# Editing a minibinder against a C-CAP/cofactor C-like domain

The target was a C-CAP/cofactor C-like domain-containing protein from Protostomia.

Target sequence: MKENYKGNKEITVNVNQIKESIYIYKCTDSVVNVKGKTNSIVLDNCNKTALLFESVISSVDVVNCQRVQVQVTGLMPTINIDKTDGCQVYLSEESKSAEIITAKSSEMNILVPSSDGDYTEYAVPEQFKTTFTGKGLTTTVNDLA

Starting binder: MEEEEIARLADRLFAKKFKGRITAREARREFHRVLEKLAKEFPGAGPELIEKIIARAFARILKRYGNIIFVSDDQ

A model of the two together, with the target as the first chain:
Amino acid sequence: MKENYKGNKEITVNVNQIKESIYIYKCTDSVVNVKGKTNSIVLDNCNKTALLFESVISSVDVVNCQRVQVQVTGLMPTINIDKTDGCQVYLSEESKSAEIITAKSSEMNILVPSSDGDYTEYAVPEQFKTTFTGKGLTTTVNDLA
Amino acid sequence: MEEEEIARLADRLFAKKFKGRITAREARREFHRVLEKLAKEFPGAGPELIEKIIARAFARILKRYGNIIFVSDDQ
């Protein structure tokens, strides 16, 4: 069987100005390749879709998606993952400190480049324990695995 | 027919909102607002048809007014 991207619809987006943003809606079995630096990117209701891009000034939002991949080669300050099941985020050296913000999501992995050209994969926590402390609530990751 | 009415309403609703510069989050919110509104007004039309009509209207308005590049698999 061919690689994941073989047989996929390939879409190239050329950004002419940094003020432009990209809204990707309801793509399935697709690869969206964004050329140039852009303000922000939104993936909305995508399934089995990969986003490849160079840099964003602001953020990437992944909302209501399933089985998506996000790969940045330059800067990405923040990625928001919301109502999404299956999201793999491939960071760059320049985006290693990106804020990863998650809500109502599962099966999320962050892949961080290592010095040997490989990626180290980290699972994003999905389970939390909240307890009353007498003055308020404290929430921690529930470390069962 | 009903499809033409949905398309005209979508064009009008988007035209009221977009004035050239809008964030991608705002674009997403407006797209879904119009989709939910027109799905409610035309319950007999299928959700996939309404979505296609609204996506096309959204693409038309963004060509004229927006700093948003719209990408959809809806063709």
């Amino acid at each position: 069987m061919k690689e994941n991207y073989k047989g996929n619809k390939e879409i190239t987006v050329n950004v002419n100005q940094i003020k432009e943003s990209i809204y990707i809606y309801k793509c399935t079995d697709s690869v969206v390749n964004v050329k140039g630096k852009t303000n922000s990117i939104v993936l909305d209701n995508c399934n089995k879709t990969a986003l490849l891009f160079e840099s964003v000034i602001s953020s990437v939002d992944v909302v209501n998606c399933q089985r998506v991949q996000v790969q940045v080669t330059g800067l990405m300050p923040t990625i928001n993952i919301d109502k999404t099941d299956g999201c793999q985020v491939y960071l760059s050296e320049e985006s290693k400190s990106a804020e990863i913000i998650t809500a109502k999501s599962s099966e999320m992995n962050i892949l961080v480049p290592s010095s040997d050209g490989d990626y180290t994969e980290y699972a994003v926590p999905e389970q939390f324990k909240t307890t009353f402390t007498g003055k308020g609530l404290t929430t921690t990751v529930n470390d069962l695995a | 027919m009903e499809e033409e009415e949905i398309a005209r309403l979508a064009d009008r609703l988007f035209a009221k909102k977009f004035k050239g510069r809008i964030t991608a989050r705002e674009a997403r919110r407006e797209f879904h607002r119009v989709l939910e509104k027109l799905a409610k007004e035309f319950p007999g039309a299928g959700p996939e048809l309404i979505e296609k009509i609204i996506a096309r209207a959204f693409a038309r308005i963004l060509k004229r007014y927006g700093n948003i590049i719209f990408v959809s698999d809806d063709q």

All structures and binding outcomes here were computed, and none was measured experimentally.

## The binder's strand and tail

Round 1 tested D73Y in the binder's tail, where D73 formed a salt bridge with target K9, touched target C27 and hydrogen-bonded to the backbone of target T28. When D73Y was modeled, the complex was stabilized. Y73 lay against target Y25 and K26 and made a backbone hydrogen bond with the former. Longer strand pairing and aromatic packing probably outweighed the lost charge pair. This variant became the current lead.

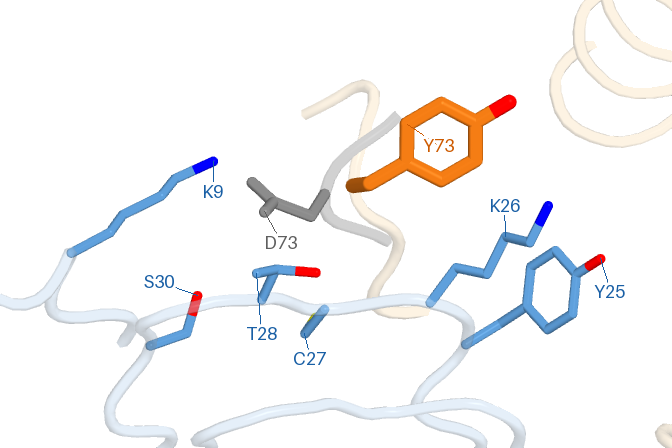
D73Y, with the old side chain gray, the new one orange, and target residues including K9, Y25, K26 and C27 blue. These views use one predicted model apiece and draw its polar contacts as dashes; the text follows the consensus of the predictions, so the two can differ.

Round 2 tried V71A in the binder's strand. V71 rested on target I11 and I24 and paired its backbone with target Y23 and Y25. After V71A, the binder was predicted to hold the target more loosely than the current lead did. The pairing survived, but both isoleucine contacts disappeared, suggesting that alanine was too short to reach this hydrophobic patch.

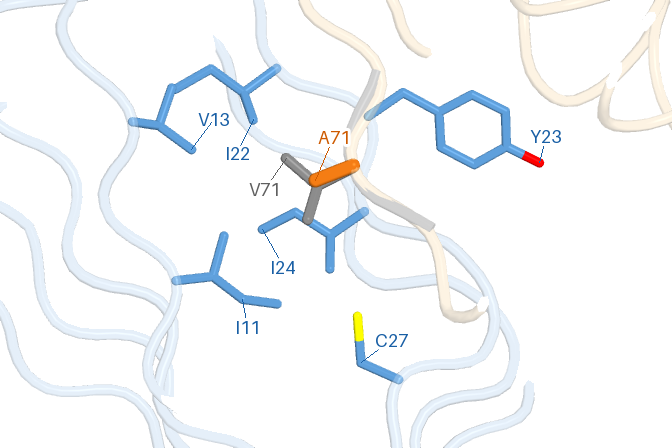
V71A with target I11, Y23 and I24.

Round 3 placed V71F over the same two target isoleucines. The modeled variant engaged the target less strongly than the current lead did. F71 additionally reached target V13 and I22, but binder helix 2 lost contacts, including A24 with target V42 and F31 with target Y23. The ring may have unsettled the helix, leaving valine the best fit of the three sizes.

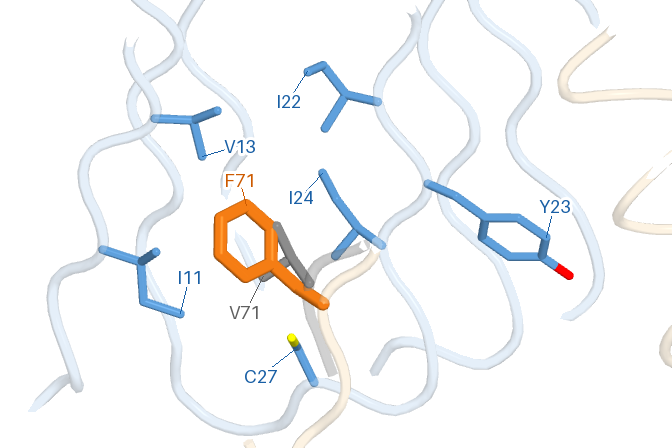
V71F with target I11, V13, I22 and I24.

## Around target Y23 and D44

Round 4 introduced H32F in helix 2, replacing a histidine that hydrogen-bonded to target D44. With H32F, computed binding came out far weaker than for the current lead. F32 leaned on target Y25 and D44 but could not supply the hydrogen bond. Covering a carboxylate with a nonpolar ring while removing its partner was probably costly.

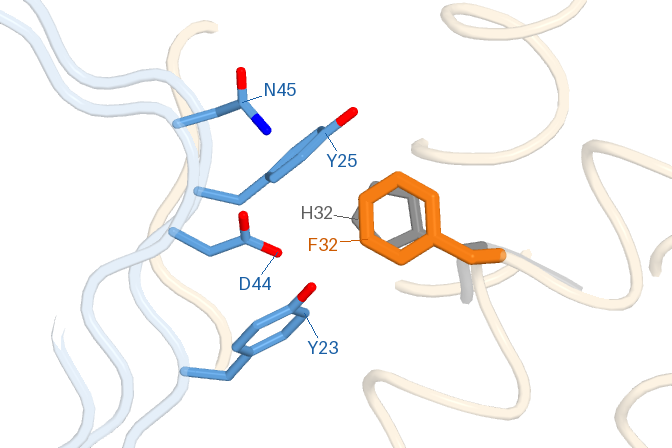
H32F with target Y25 and D44.

Round 5 made the strand edit F70I, where the phenylalanine lay against target Y23 and Y25. For F70I, the model expected binding to fall sharply. I70 only grazed target Y23, and binder F31 also lost its contact with that residue. A branched aliphatic side chain apparently could not span the two tyrosines as the ring had.

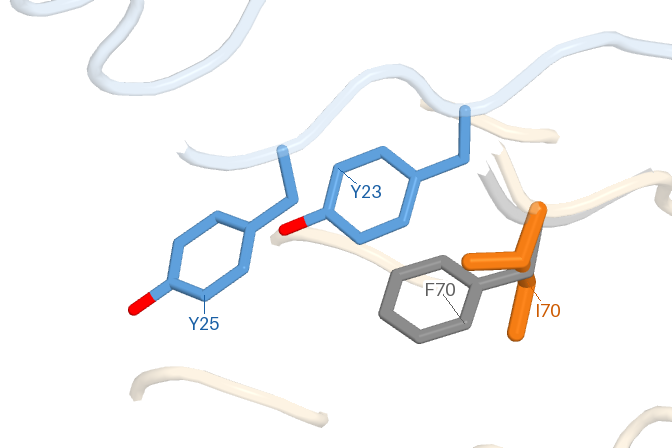
F70I with target Y23 and Y25.

Round 6 tested A27H in helix 2, at an alanine that just brushed target Y23. Following A27H, the binder was predicted to bind much less tightly. H27 pressed against that tyrosine, while binder F58 lost its contact there and binder Y73 came off the side of target Y25. The larger residue likely crowded an area that was already well filled.

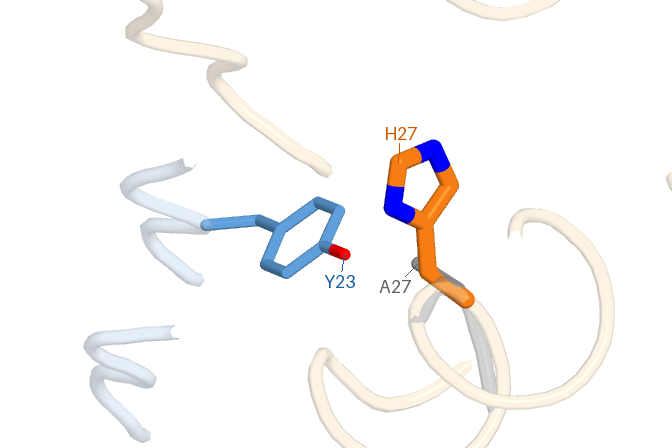
A27H with target Y23.

## Where the strand meets the tail

Round 7 tried S72V, at a binder serine in marginal contact with target Y25 and C27. When S72V was modeled, the stability of the complex was essentially unaffected. V72 still only skimmed target Y25, so neither side chain seemed to contribute much. The current lead kept its serine.

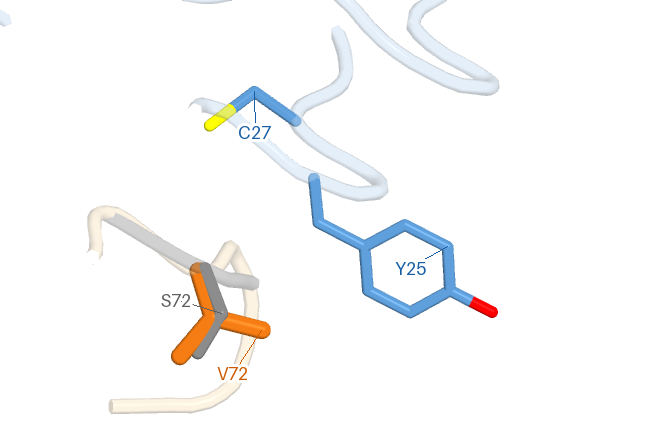
S72V with target Y25 and C27.

Round 8 applied Y73N to the binder tyrosine that touched target Y25 and K26. After Y73N, the binder was expected to hold on more loosely than the current lead did. N73 settled against target C27, giving up both contacts and the backbone hydrogen bond to target Y25. The original aspartate had also touched target C27, suggesting that the aromatic ring helped hold the tail in its paired position.

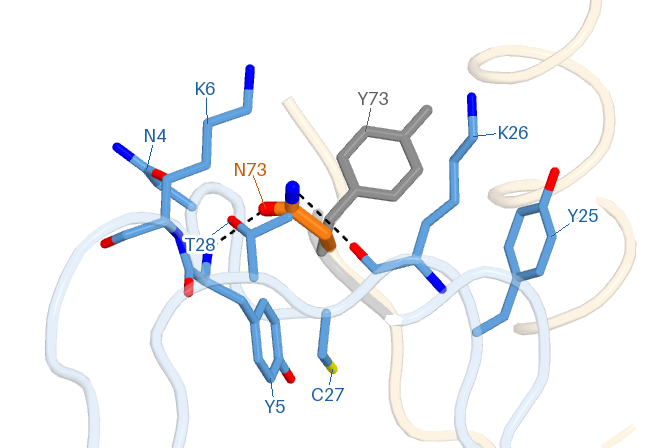
Y73N with target Y25, K26 and C27.

## Helix 2 over target V42

Round 9 introduced A24S, where the binder's alanine sat on target V42. In the prediction, the A24S variant engaged the target less strongly than the current lead did. S24 kept that contact and added a hydrogen bond to target S40. The bond may not have repaid the cost of taking a hydroxyl out of water beside a nonpolar residue.

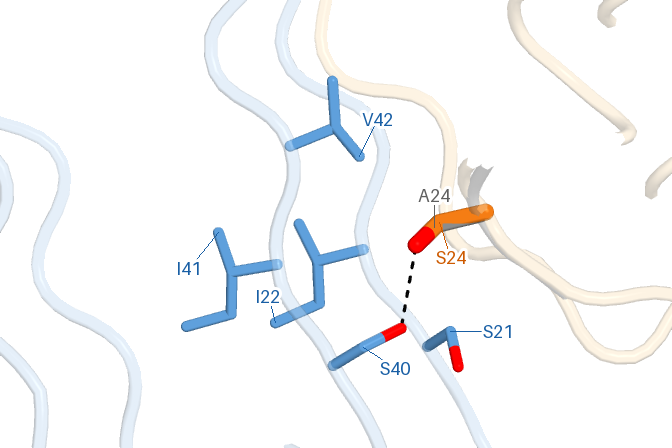
A24S with target S40 and V42.

Round 10 tested A24V, again replacing the alanine on target V42. With A24V, predicted binding came out stronger than for the current lead. V24 reached target S21 and Y23 as well, and binder R25 gained a hydrogen bond to target S59, although a few contacts elsewhere dropped out. The site appeared to reward a little more nonpolar bulk. A24V joined D73Y in the current lead.

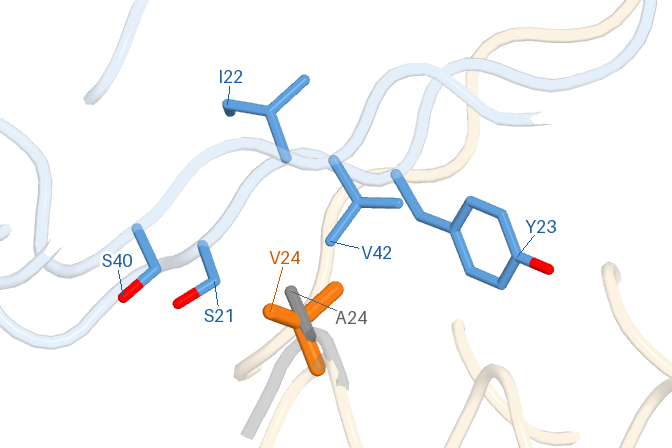
A24V with target S21, Y23 and V42.

## Along the strand and helix 2

Round 11 tried F70K, replacing the binder ring that spanned target Y23 and Y25. For F70K, the model expected binding to fall steeply. The pose shifted: K70 formed a salt bridge with target E20 and took up the backbone pairing with target S21 and Y23 that binder I69 had made. The strand seemed to have slipped out of register without its aromatic anchor.

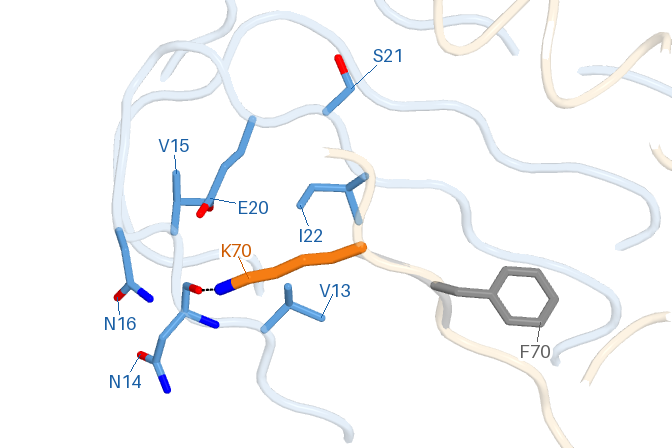
F70K with target N14, E20, S21 and I22.

Round 12 made the strand edit I68L, at a residue only lightly in touch with target S21 and Y23. Following I68L, the binder was predicted to bind less tightly. L68 made fuller contact with target S21, so the contacts did not explain the decline. One possibility was that the β-branched isoleucine better supported the strand's shape.

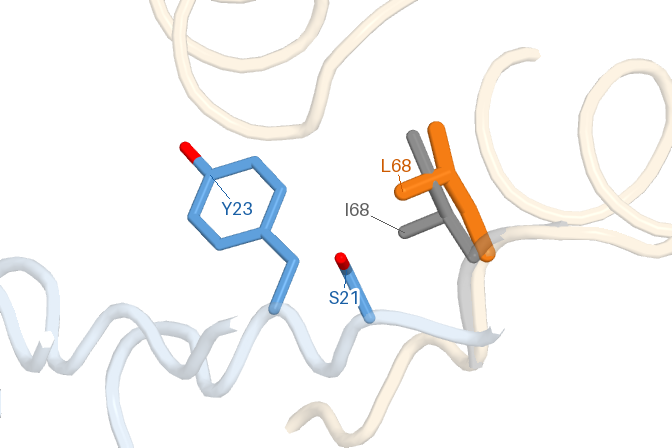
I68L with target S21 and Y23.

Round 13 tested R33A in helix 2, where the arginine had no consistent contact with the target. When R33A was modeled, the complex was about as stable as before. A33 made no lasting contact either, and the edit was not kept. The salt bridge from binder R28 to target D44 disappeared, which suggested that its loss alone mattered little.

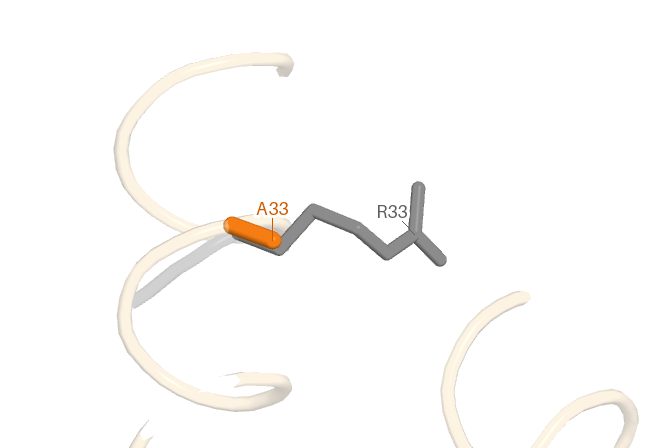
R33A, with no target residue near enough to be drawn.

Round 14 introduced F70Q at the binder's contact with target Y23 and Y25. After F70Q, the modeled binder held the target far more loosely than the current lead did. Of the two target tyrosines, Q70 reached only Y23. Aliphatic, charged and neutral polar replacements had now all lost the contact with target Y25, pointing to a need for a broad aromatic surface here.

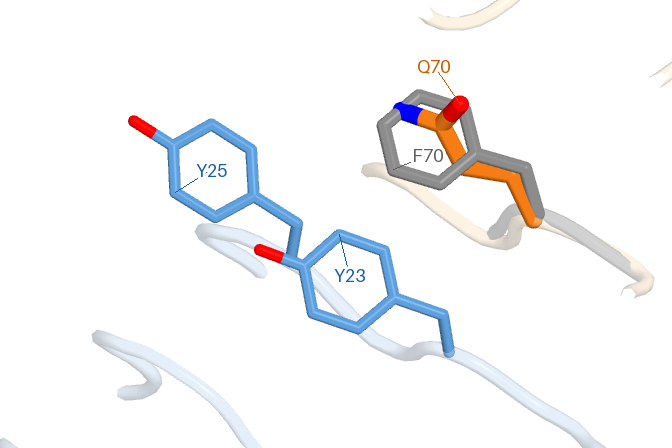
F70Q with target Y23 and Y25.

Round 15 applied I68Y to the isoleucine that grazed target S21 and Y23. The I68Y variant was predicted to engage the target much less strongly than the current lead did. Y68 rested on target S21, while binder V24 lost that contact and binder R25 moved its hydrogen bond from target S59 to target N80. Tyrosine, like leucine, lacked β-branching, and its bulk may also have displaced helix 2.

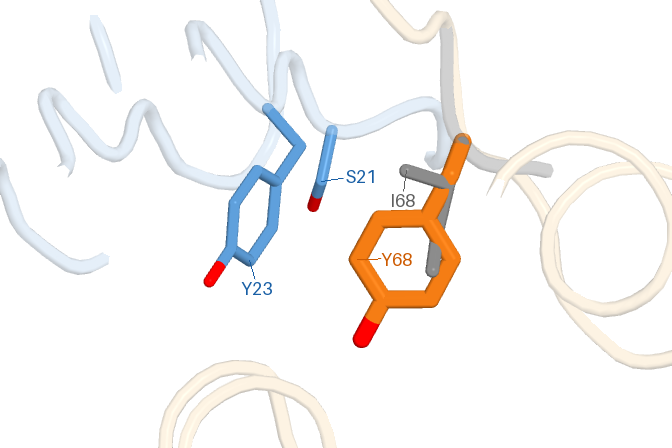
I68Y with target S21 and Y23.

## The helices beside target Y25

Round 16 tried F31P in helix 2, where the phenylalanine touched target Y25. With F31P, computed binding came out far weaker than for the current lead. The variant could not be placed reliably on the target, so its contacts could not be read. Proline, having no backbone amide hydrogen, probably disrupted the helix in addition to removing the aromatic ring.

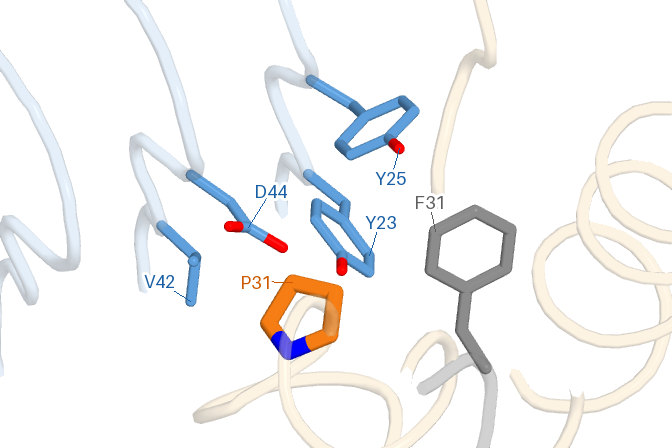
F31P laid onto the earlier design's pose, with target Y23, Y25, V42 and D44.

Round 17 tested A55V in helix 3, at an alanine with no regular target contact. For A55V, the model expected binding to rise. V55 reached target Y25 and binder I69 regained a contact with target E20, while binder R28 lost its salt bridge to target D44 and its contact with target V63. The two added methyl groups likely filled a gap beside the tyrosine. A55V was carried into the current lead.

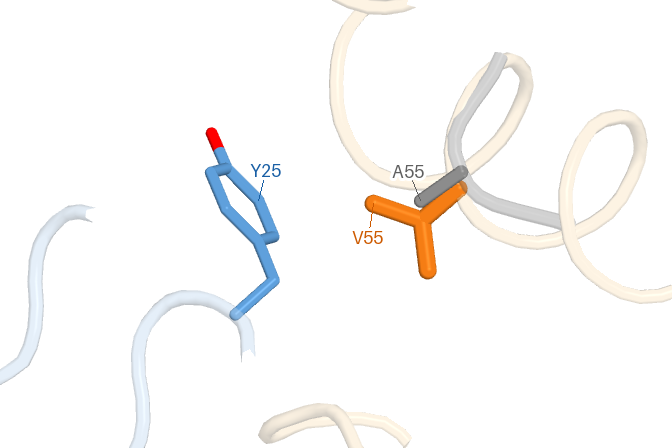
A55V with target Y25.

## The strand beside target V13

Round 18 introduced I69V. Binder I69 touched target V13, E20 and I22 and paired its backbone with target S21 and Y23. Following I69V, the binder was expected to bind about as tightly as the current lead. V69 kept all of these except target E20, suggesting that this contact was dispensable. The edit was not adopted.

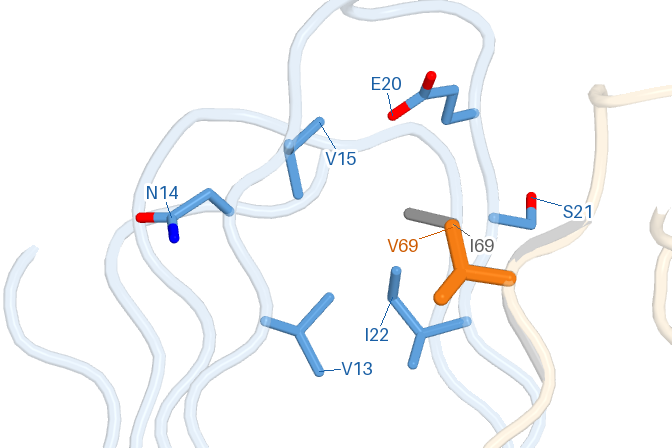
I69V with target V13, E20 and I22.

Round 19 tried I69M, replacing the same isoleucine on target V13, E20 and I22. When I69M was modeled, the stability of the complex was roughly unchanged. The methionine side chain kept only the contact with target V13, and the backbone pairing held. Those two features appeared sufficient at this position. The current lead retained isoleucine.

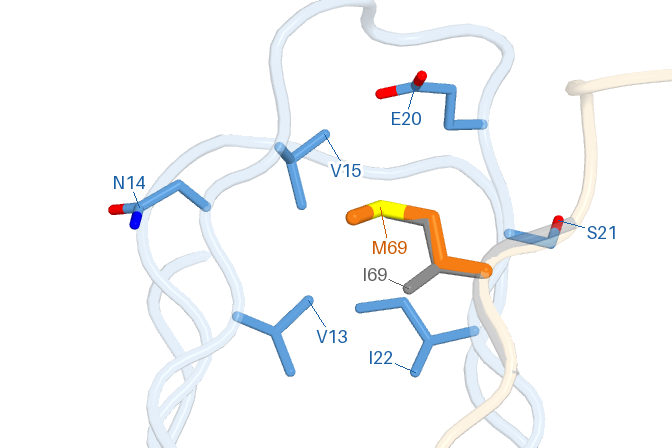
I69M with target V13, E20 and I22.

## The whole interface

The best design was D73Y/A24V/A55V. Its interface was modeled with confidence, and it was predicted to bind far better than the starting binder.

Final binder: MEEEEIARLADRLFAKKFKGRITVREARREFHRVLEKLAKEFPGAGPELIEKIIVRAFARILKRYGNIIFVSYDQ

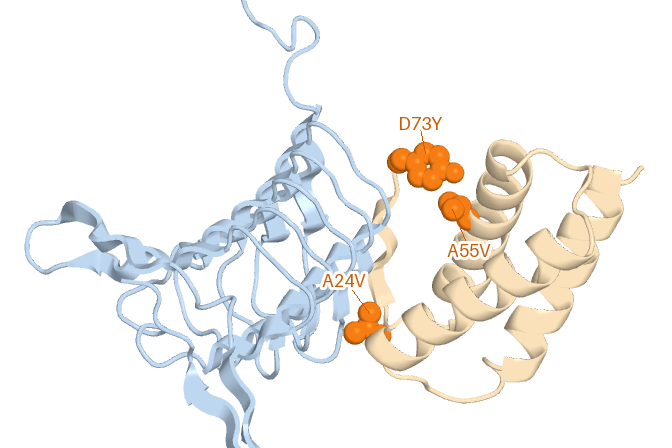
The final complex, with the target pale blue, the binder pale orange, and the side chains of D73Y/A24V/A55V as orange spheres.

The predictions favored a binder that paired a strand with the backbone of target S21, Y23 and Y25 and surrounded the two tyrosines with hydrophobic side chains. Binder F70 spanned both rings, and every replacement tried there was heavily penalized. Binder V24 and F58 covered target Y23, while binder F31, V55 and Y73 covered target Y25. Valine was preferred to alanine at binder positions 24 and 55, and tyrosine to a small polar residue at 73.

Elsewhere on the binder's strand, the predictions favored a valine-sized residue at 71 and isoleucine at 68, while 69 accepted isoleucine, valine or methionine. Binder position 32 appeared to need a hydrogen-bonding partner for target D44, whereas 33 and 72 tolerated the edits tried. Salt bridges from binder R25 to target D61 and from binder E51 to target K26 were present in the final model, but their value was untested.

The changes to avoid in the binder, by these predictions, were bulky rings at 27, 68 or 71, alanine at 71, leucine at 68, a hydroxyl at 24, a nonpolar ring at 32, proline within helix 2, and loss of the aromatic ring at 70.